# Notes on an antibody Fv against an anti-sigma factor antagonist from Balneolales

The target is an anti-sigma factor antagonist, possibly one domain of it. The site asks a binder to solve two problems at once. One part is helical and mixes greasy side chains (L60, L64, F67) with charged ones (R68, K88, D91). Beside it runs a polar loop, Q94 to S98, rich in hydrogen-bonding groups. A binder must cover the first without stranding its charges and satisfy the second without crowding it.

Every judgement of binding here rests on a computed estimate of the interface, and the structures are modelled too; nothing is measured.

H: and L: mark the binder's heavy and light chains, numbered sequentially along each chain; residues without a prefix belong to the target. Each round applies its swaps to the reference, the best design so far.

Target sequence: MKLDLQQNEDYALLTPHASKLDSTVAPDLKSNIILLGNTFDTGGLIINLENVEFADSSGLSALLLAFRMYRDSGRTLVLCCLQERVQKLLDISQLTNSFIIKERLDEAIEVFTAYESDDDEDADDDDDF

Starting design: VH: QVQLQQPGTDLVKPGASVKLSCKASGYTSDVYLMHWVKQRPGQGLEWIGNIFWNDDYKNQNEKFKNKATLTVDKSSSTAYMHLSSLTSEDSAVYYCAINLDFVLYWGQGTTLTVSS VL: DIVMTQSQKFMSTSVGDRVSVTCKASQNINSLLAWYQQKPGQSPKALIYSASNRFSGVPDRFTGSGSGTDFTLTISDVQSEDLTEYFCEQLYDAYSTFGGGTKLEIK

Predicted structure:
Amino acid sequence: MKLDLQQNEDYALLTPHASKLDSTVAPDLKSNIILLGNTFDTGGLIINLENVEFADSSGLSALLLAFRMYRDSGRTLVLCCLQERVQKLLDISQLTNSFIIKERLDEAIEVFTAYESDDDEDADDDDDF
Amino acid sequence: QVQLQQPGTDLVKPGASVKLSCKASGYTSDVYLMHWVKQRPGQGLEWIGNIFWNDDYKNQNEKFKNKATLTVDKSSSTAYMHLSSLTSEDSAVYYCAINLDFVLYWGQGTTLTVSS
Amino acid sequence: DIVMTQSQKFMSTSVGDRVSVTCKASQNINSLLAWYQQKPGQSPKALIYSASNRFSGVPDRFTGSGSGTDFTLTISDVQSEDLTEYFCEQLYDAYSTFGGGTKLEIK
């Protein structure tokens, strides 16, 4: 199935190319999540949803599999680049508070790198209000 | 339009178990969450838990951890809540509700009476 | 757990008046809050979704407002059928919680 898979010492990055996460795609997505979660001991997983315009219950089931697998093993799952309809799906499903969601990929990557990086960031986002 | 069909009443003896049903019909999109809610006479709403329709993902109020078990039969579009070791404190109206359109759509409720 | 607080258990009003029911969340829930009406012996019925949007078929006299932690249901031109109970619910967390309810009574 059409997806990109990258990994390094800090995280794995999974980018589905499908515009719809439905029953035709969800099995392949689940298989890749299971492979990554069981085979590699990275700090976590980023799922980049930038290409996904729609998801149904099958697609949601794949995201929930990733959530449970990484939570249960003490690892971190980050979703990023959600489009409006996918965000609404999470809201309807009461999952907004359960997932770590970032608007951009670089923000998602920072979840795994900023913790260990000294002076890695020249521009900061500290807001002292 | 979404409809949730629940039996109107059930009468059981203390110490017994009961399986409450909720059949969903008439919806046009995927059903993501089925909730169960308890309401004792003259009291507020107490959330028991929820279960995803097409997944083994559940969330449950700790108060009901050893009281209620939630399941779904996808082939019949029916959710079930199994209540065990019944006492008079379990006498209540039990609602199922489906999470759709950013709100809960409620069934009519089943009035459970636990009486010797 | 996210605690939803409706500080007024009872509110007195008259037909034709304007009344506001409040709900406070123990933490930021964005706008993921719903309002329900419950008449005696009936199941709850949806009024407002996402804090401020009227559900289909709900009269214009019902308006919702607020975000974050402080939410308000306002009923303008109160009708006799509106003299019943109202609950808020947060849908931000997977562990749903409800406000304790506010009953509108005739003055």

In the starting model, H:F52 and H:Y57 cover the leucines, H:D55 pairs with R68, H:F102 lies over K88, D91 and I92, and the light chain's third CDR lines the polar loop.

## Round 1: H:L33M/L:Y92H

The H:L33M/L:Y92H variant shows much poorer predicted binding, so the reference stays. In the starting model, H:L33 in CDR-H1 rests against Q94, while L:Y92 in CDR-L3 covers T96 and N97 and shares a backbone-to-backbone hydrogen bond with N97. The variant has no reliable modelled placement, so its contacts cannot explain the drop or divide the blame.

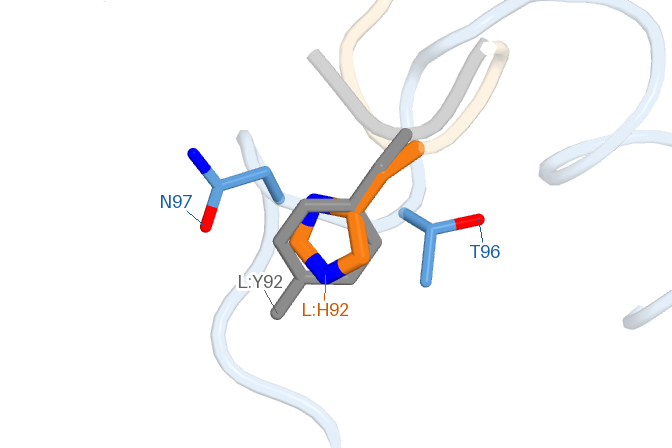
Close-up of L:Y92H laid onto the earlier design's pose, with the old side chain gray, the new one orange and target residues T96 and N97 blue. These views use one predicted model apiece and draw its polar contacts as dashes; the description keeps to bonds found in a majority of the models.

## Round 2: H:D55W/L:D93N

Binding was evaluated for H:D55W/L:D93N, which is predicted to hurt binding; the reference stays. In CDR-H2, H:D55 hydrogen-bonds to S61 and forms a salt bridge with R68. Tryptophan gives up both and lies against S57 and L64 instead. In CDR-L3, L:N93 keeps its backbone hydrogen bond to Q94 but loses the one to N97. The binder shifts, perhaps because tryptophan is so much bulkier than aspartate.

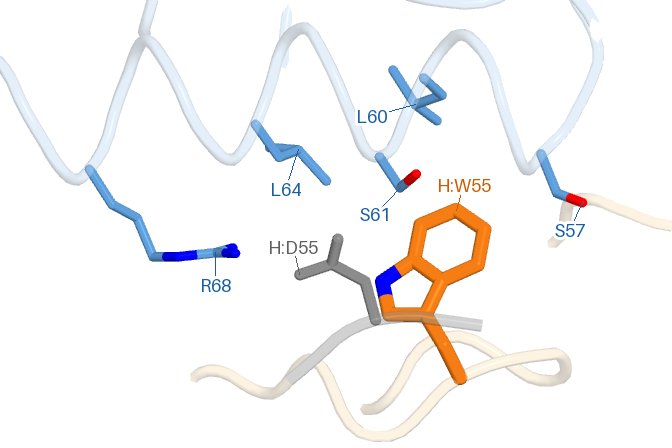
Close-up of H:D55W with target residues S57, L60, S61, L64 and R68.

## Round 3: H:F52N/H:F102D

Relative to the running best, H:F52N/H:F102D makes the binder a much poorer predicted binder of the target, and it is set aside. H:F52 in CDR-H2 covers L60, L64, S93 and L95; H:F102 in CDR-H3 covers K88, D91 and I92. The variant settles in a different pose, where H:N52 hydrogen-bonds to the backbone of S73 and H:D102 pairs with R71. Two nonpolar rings are gone, and the new polar contacts probably do not make up for them.

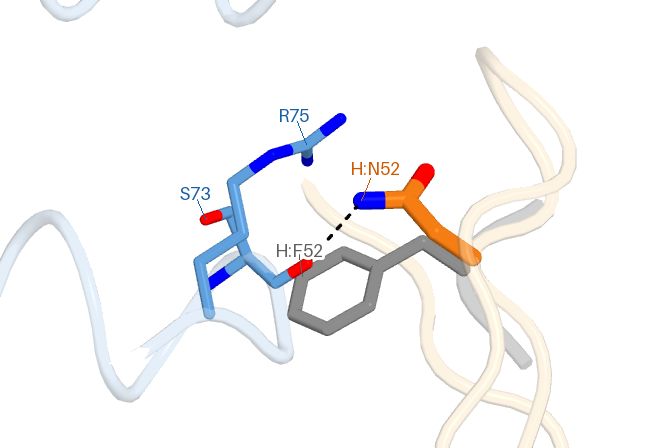
Close-up of H:F52N, with the old binder laid onto the new pose, and target residues S73 and R75.

## Round 4: H:F52N/H:N99T

Note: H:F52N/H:N99T is expected to weaken the complex with the target greatly, so the reference is unchanged. The phenylalanine's cover over L60, L64, S93 and L95 is again at stake, together with the hydrogen bond from H:N99, in CDR-H3, to the backbone of I92. The model finds no dependable placement. Polar asparagine is a likely poor match for the leucines, but the share owed to H:N99T stays unknown.

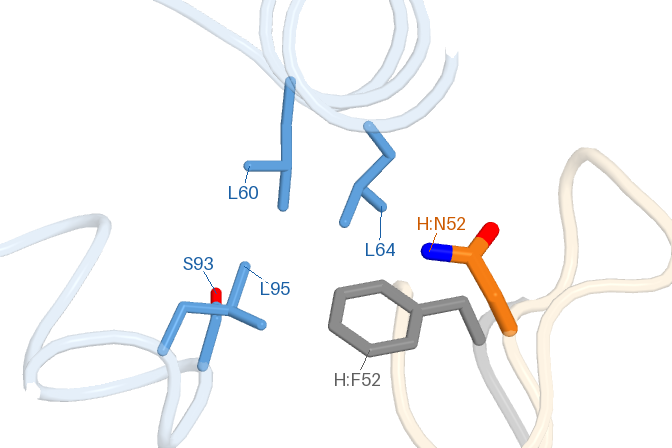
Close-up of H:F52N laid onto the earlier design's pose, with target residues L60, L64, S93 and L95.

## Round 5: L:E89D/L:D93L

The L:E89D/L:D93L variant shows much poorer predicted binding and is not kept. Both residues sit in CDR-L3. L:E89 has no steady contact with the target, whereas L:D93 hydrogen-bonds to N97 and, through its backbone, to Q94. Leucine's side chain cannot hydrogen-bond, which may matter beside this polar loop. Without a trustworthy pose, that remains a guess.

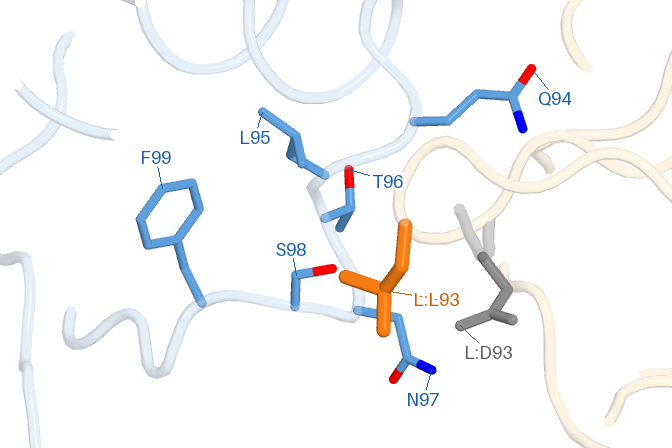
Close-up of L:D93L laid onto the earlier design's pose, with target residues Q94, L95, T96, N97, S98 and F99.

## Round 6: H:F102Y

Binding was evaluated for H:F102Y, which is predicted to help binding; it is carried forward into a new reference. The ring in CDR-H3 still covers K88, D91 and I92. Nearby, H:N99 now also touches I92, and H:D101 forms a salt bridge with K88. Tyrosine keeps the aromatic surface while adding a polar group, which plausibly suits a spot where a nonpolar residue sits between charged ones.

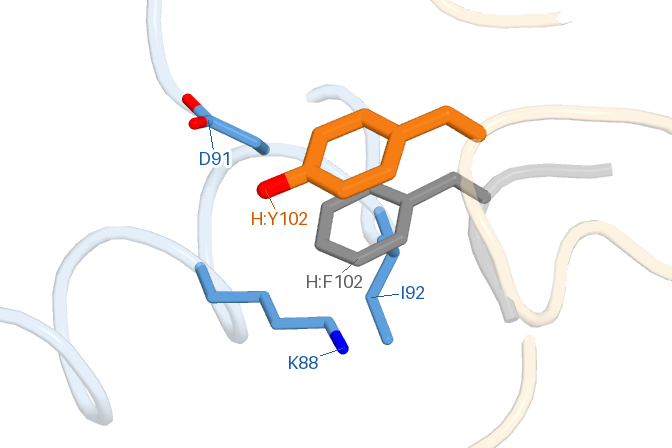
Close-up of H:F102Y with target residues K88, D91 and I92.

## Round 7: H:H35Y/H:F52W

Relative to the running best, H:H35Y/H:F52W makes the binder a much poorer predicted binder of the target, so the reference holds. H:H35, in CDR-H1, hydrogen-bonds to Q94, and H:F52 covers the leucines. Both replacements are larger, and crowding is a possible cause. The variant has no well-defined pose, however, so neither swap can be singled out.

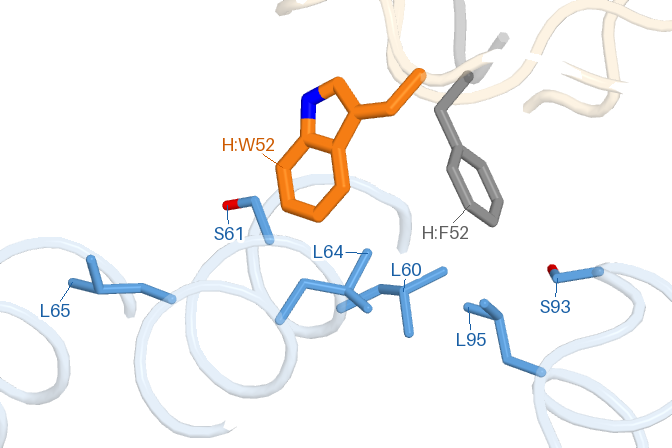
Close-up of H:F52W with target residues L60, S61, L64, L65, S93 and L95.

## Round 8: L:L91E/L:A94Y

Note: L:L91E/L:A94Y is expected to weaken the complex with the target greatly, and it is dropped. In CDR-L3, L:L91 rests on Q94, but glutamate only grazes it. L:Y94 keeps the backbone-to-backbone hydrogen bond with Q94 and adds one to R71. The pose shifts, and H:D30 loses its hydrogen bonds to S57 while H:L33 leaves S93. The bulk of tyrosine in place of alanine may contribute to the shift.

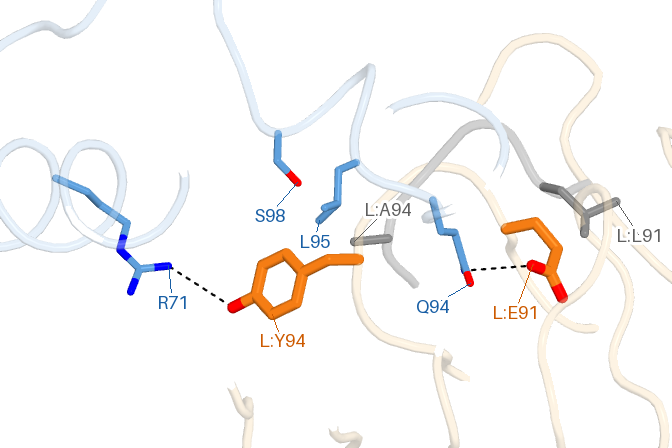
Close-up of L:A94Y and L:L91E with target residues R71, Q94, L95 and S98.

## Round 9: H:L33I/L:S96F

The H:L33I/L:S96F variant shows much poorer predicted binding; the reference stays. H:L33 touches S93 and Q94 in the reference, and L:S96, in CDR-L3, hydrogen-bonds to Q94. After the swaps, H:I33 lies against S31 and I34 and L:F96 against L35, away from the original site. Phenylalanine is large and cannot replace serine's hydrogen bond, a plausible part of the problem, though the pair hides each swap's share.

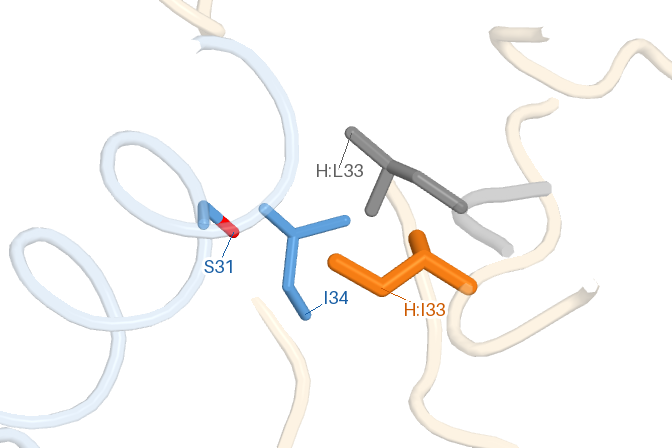
Close-up of H:L33I, with the old binder laid onto the new pose, and target residues S31 and I34.

## Round 10: L:D93Q/L:A94L

Binding was evaluated for L:D93Q/L:A94L, which is predicted to hurt binding badly, so nothing is carried forward. L:D93 supplies hydrogen bonds to Q94 and N97, and L:A94 joins Q94 backbone to backbone. Both new side chains are bigger, which may crowd the loop. No settled pose emerges to test this.

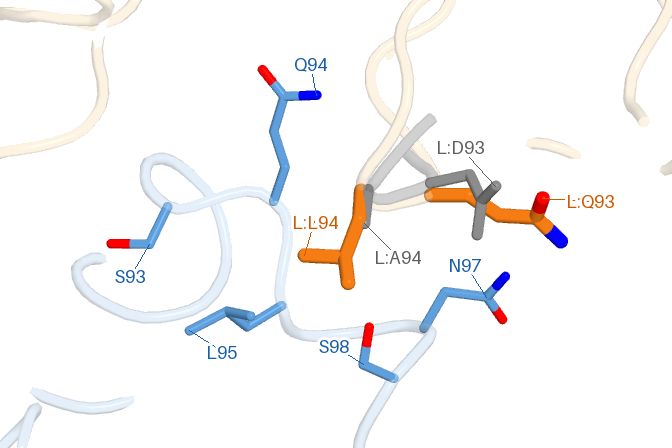
Close-up of L:A94L and L:D93Q laid onto the earlier design's pose, with target residues S93, Q94, L95, N97 and S98.

## Round 11: H:D30T

Relative to the running best, H:D30T makes the binder a roughly equivalent predicted binder of the target; the reference is kept. In CDR-H1, H:D30 hydrogen-bonds to S57 but also places a negative charge near D56. Threonine has no steady contact, while neighbouring H:Y32 moves onto D56, S57 and L89. Losing the hydrogen bonds may be offset by removing the like-charge clash and by the tyrosine's new contacts.

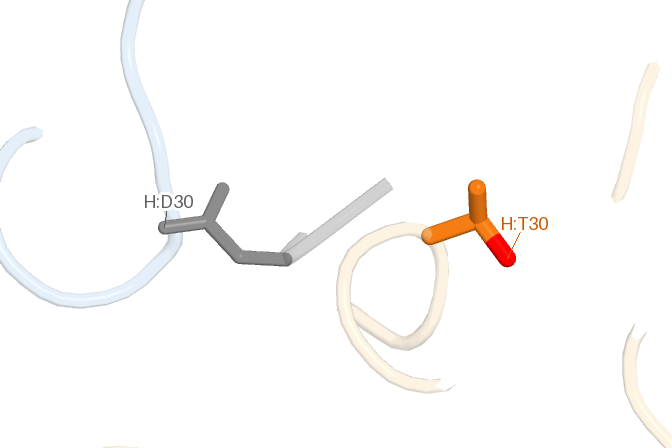
Close-up of H:D30T, with the old binder laid onto the new pose; no target residue is close enough to be drawn.

## Round 12: H:Y57F/L:L91R

Note: H:Y57F/L:L91R is expected to strengthen the complex with the target, and both swaps enter the new reference. In CDR-H2, H:Y57 touches L64 and L95; phenylalanine covers L64, F67 and R68. In CDR-L3, L:R91 keeps the leucine's contact with Q94 and adds a hydrogen bond to it. A less polar ring on a greasy patch and a polar group beside glutamine both make sense, but the gain belongs to the pair.

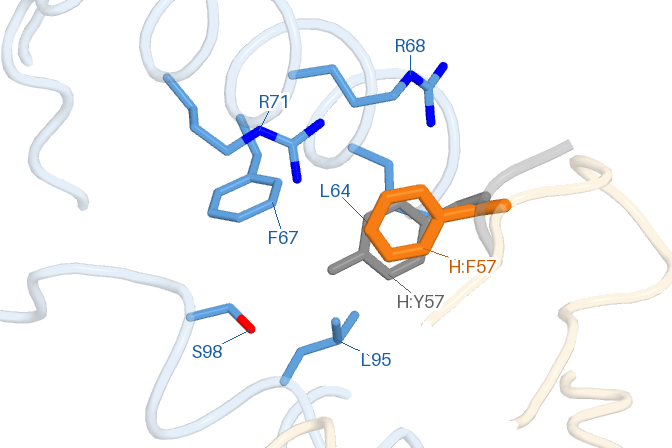
Close-up of H:Y57F with target residues L64, F67, R68, R71, L95 and S98.

## Round 13: L:L32R

The L:L32R variant shows much poorer predicted binding, so the reference stands. L:L32, in CDR-L1, touches D91 and T96. Arginine keeps T96 and gains a salt bridge with D91, which looks favorable. Yet H:L33 loses Q94, H:D55 loses L64 and L:Y92 loses T96. These losses accompany the drop, but the contacts do not fully explain its size.

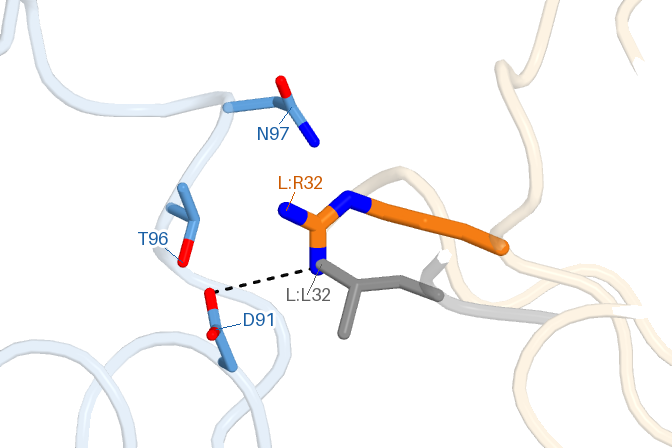
Close-up of L:L32R with target residues D91, T96 and N97.

## Round 14: L:Q27L/L:L32Q

Binding was evaluated for L:Q27L/L:L32Q, which is predicted to hurt binding; neither swap is kept. Both sit in CDR-L1. L:Q27 has only a marginal contact with N97, and leucine has none. L:Q32 trades the touch on D91 and T96 for a hydrogen bond to N97, while L:Y92 loses its own contact with T96 and its backbone pairing with N97. The new hydrogen bond probably does not repay that loss.

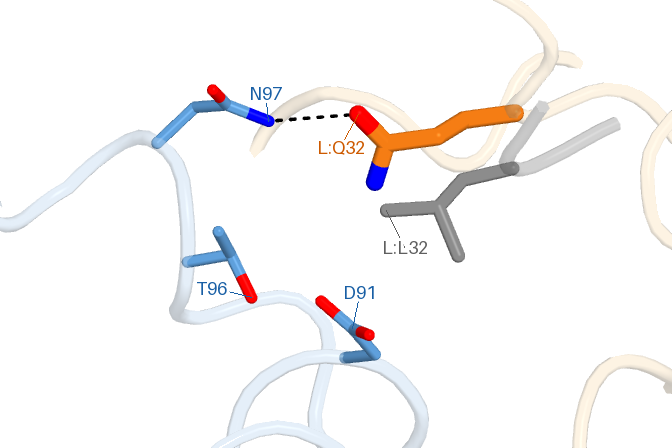
Close-up of L:L32Q with target residues D91, T96 and N97.

## Round 15: H:D55I/L:Y95H

Relative to the running best, H:D55I/L:Y95H makes the binder a better predicted binder of the target, and both swaps are carried forward. H:D55 gives up its hydrogen bond to S61 and salt bridge with R68; isoleucine instead covers S57, L60, S61 and L64. It is nonpolar like the leucines and smaller than the tryptophan of round 2, a plausible advantage. L:Y95, in CDR-L3, has no steady target contact before or after, so its part is unclear.

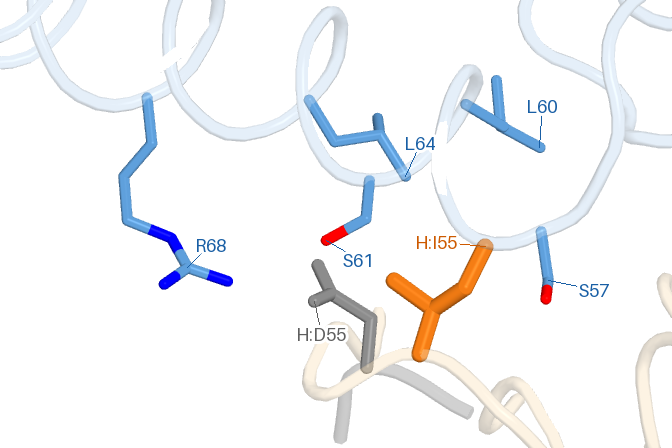
Close-up of H:D55I with target residues S57, L60, S61, L64 and R68.

## Round 16: H:F52R/L:L32I

Note: H:F52R/L:L32I is expected to weaken the complex with the target greatly, leaving the reference as it was. H:F52 covers L60, L64 and S93, and L:L32 touches D91 and T96. Arginine would bring a charge to the leucines, a likely mismatch. The pose is too uncertain to confirm it, or to judge the milder L:L32I.

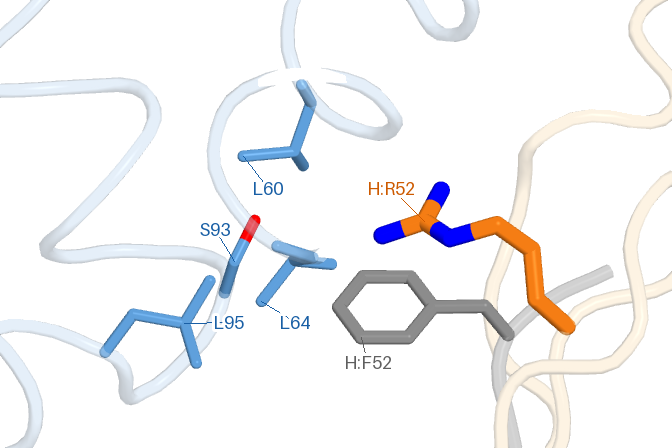
Close-up of H:F52R laid onto the earlier design's pose, with target residues L60, L64, S93 and L95.

## Round 17: H:L33R/H:F52V

The H:L33R/H:F52V variant shows much poorer predicted binding, and the reference remains. H:R33 makes only marginal contact with S93, Q94 and L95, and H:V52 has no steady contact where phenylalanine covered L60, L64 and S93. H:I55 also loses S57. Valine is nonpolar but probably too small to fill the ring's place.

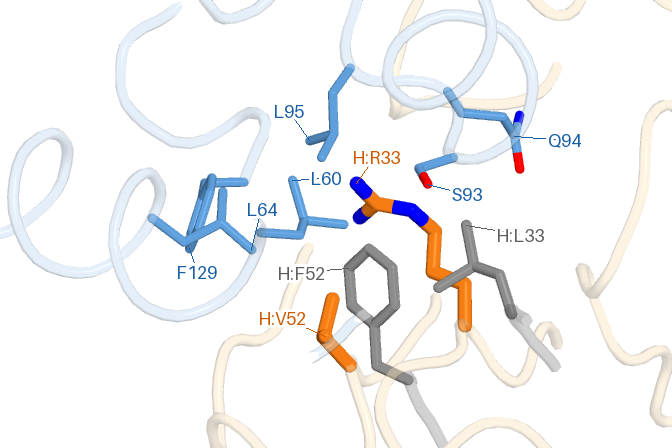
Close-up of H:L33R and H:F52V with target residues L60, L64, S93, Q94, L95 and F129.

## The final design

The best design is the reference set in round 15. It carries H:F102Y, H:Y57F, L:L91R, H:D55I and L:Y95H, and is predicted to bind far better than the start.

Final design: VH: QVQLQQPGTDLVKPGASVKLSCKASGYTSDVYLMHWVKQRPGQGLEWIGNIFWNIDFKNQNEKFKNKATLTVDKSSSTAYMHLSSLTSEDSAVYYCAINLDYVLYWGQGTTLTVSS VL: DIVMTQSQKFMSTSVGDRVSVTCKASQNINSLLAWYQQKPGQSPKALIYSASNRFSGVPDRFTGSGSGTDFTLTISDVQSEDLTEYFCEQRYDAHSTFGGGTKLEIK

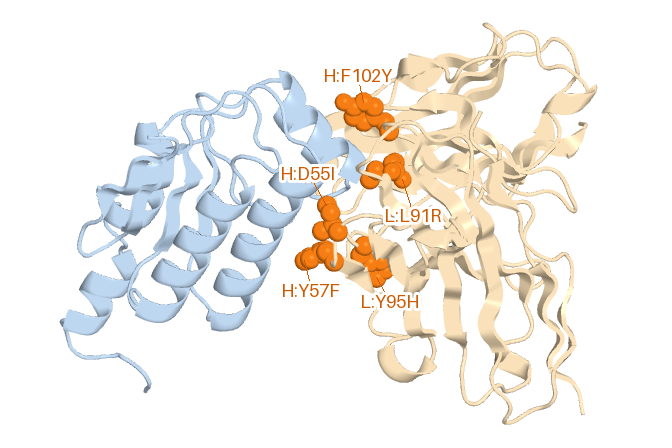
The whole final complex, with the target pale blue, the binder pale orange and the side chains that differ from the start shown as orange spheres.

## What this target wants from a binder

The predictions favor a nonpolar CDR-H2 over the leucine-bearing helix. Position H:52 favors phenylalanine: asparagine, tryptophan, arginine and valine all coincide with large predicted losses, though always beside another swap. H:55 seems to favor a mid-sized nonpolar side chain such as isoleucine over bulky tryptophan, and H:57 an aromatic ring, with phenylalanine preferred in a paired test.

At H:102, tyrosine is the clearest gain, since it was tested alone; aspartate there fares badly in a pair. H:33 is best left as leucine, as methionine, isoleucine and arginine all appear in much poorer pairs. H:30 tolerates threonine.

Along the polar loop, the predictions favor compact, hydrogen-bonding residues: aspartate at L:93, alanine at L:94 and serine at L:96. Larger replacements at these positions accompany losses, but never alone. Arginine at L:91 belongs to a favorable pair, glutamate to a poor one. L:32 favors leucine, and arginine fails there on its own despite its salt bridge with D91. That is a useful caution: one attractive new contact does not guarantee a better predicted interface if its neighbors lose theirs.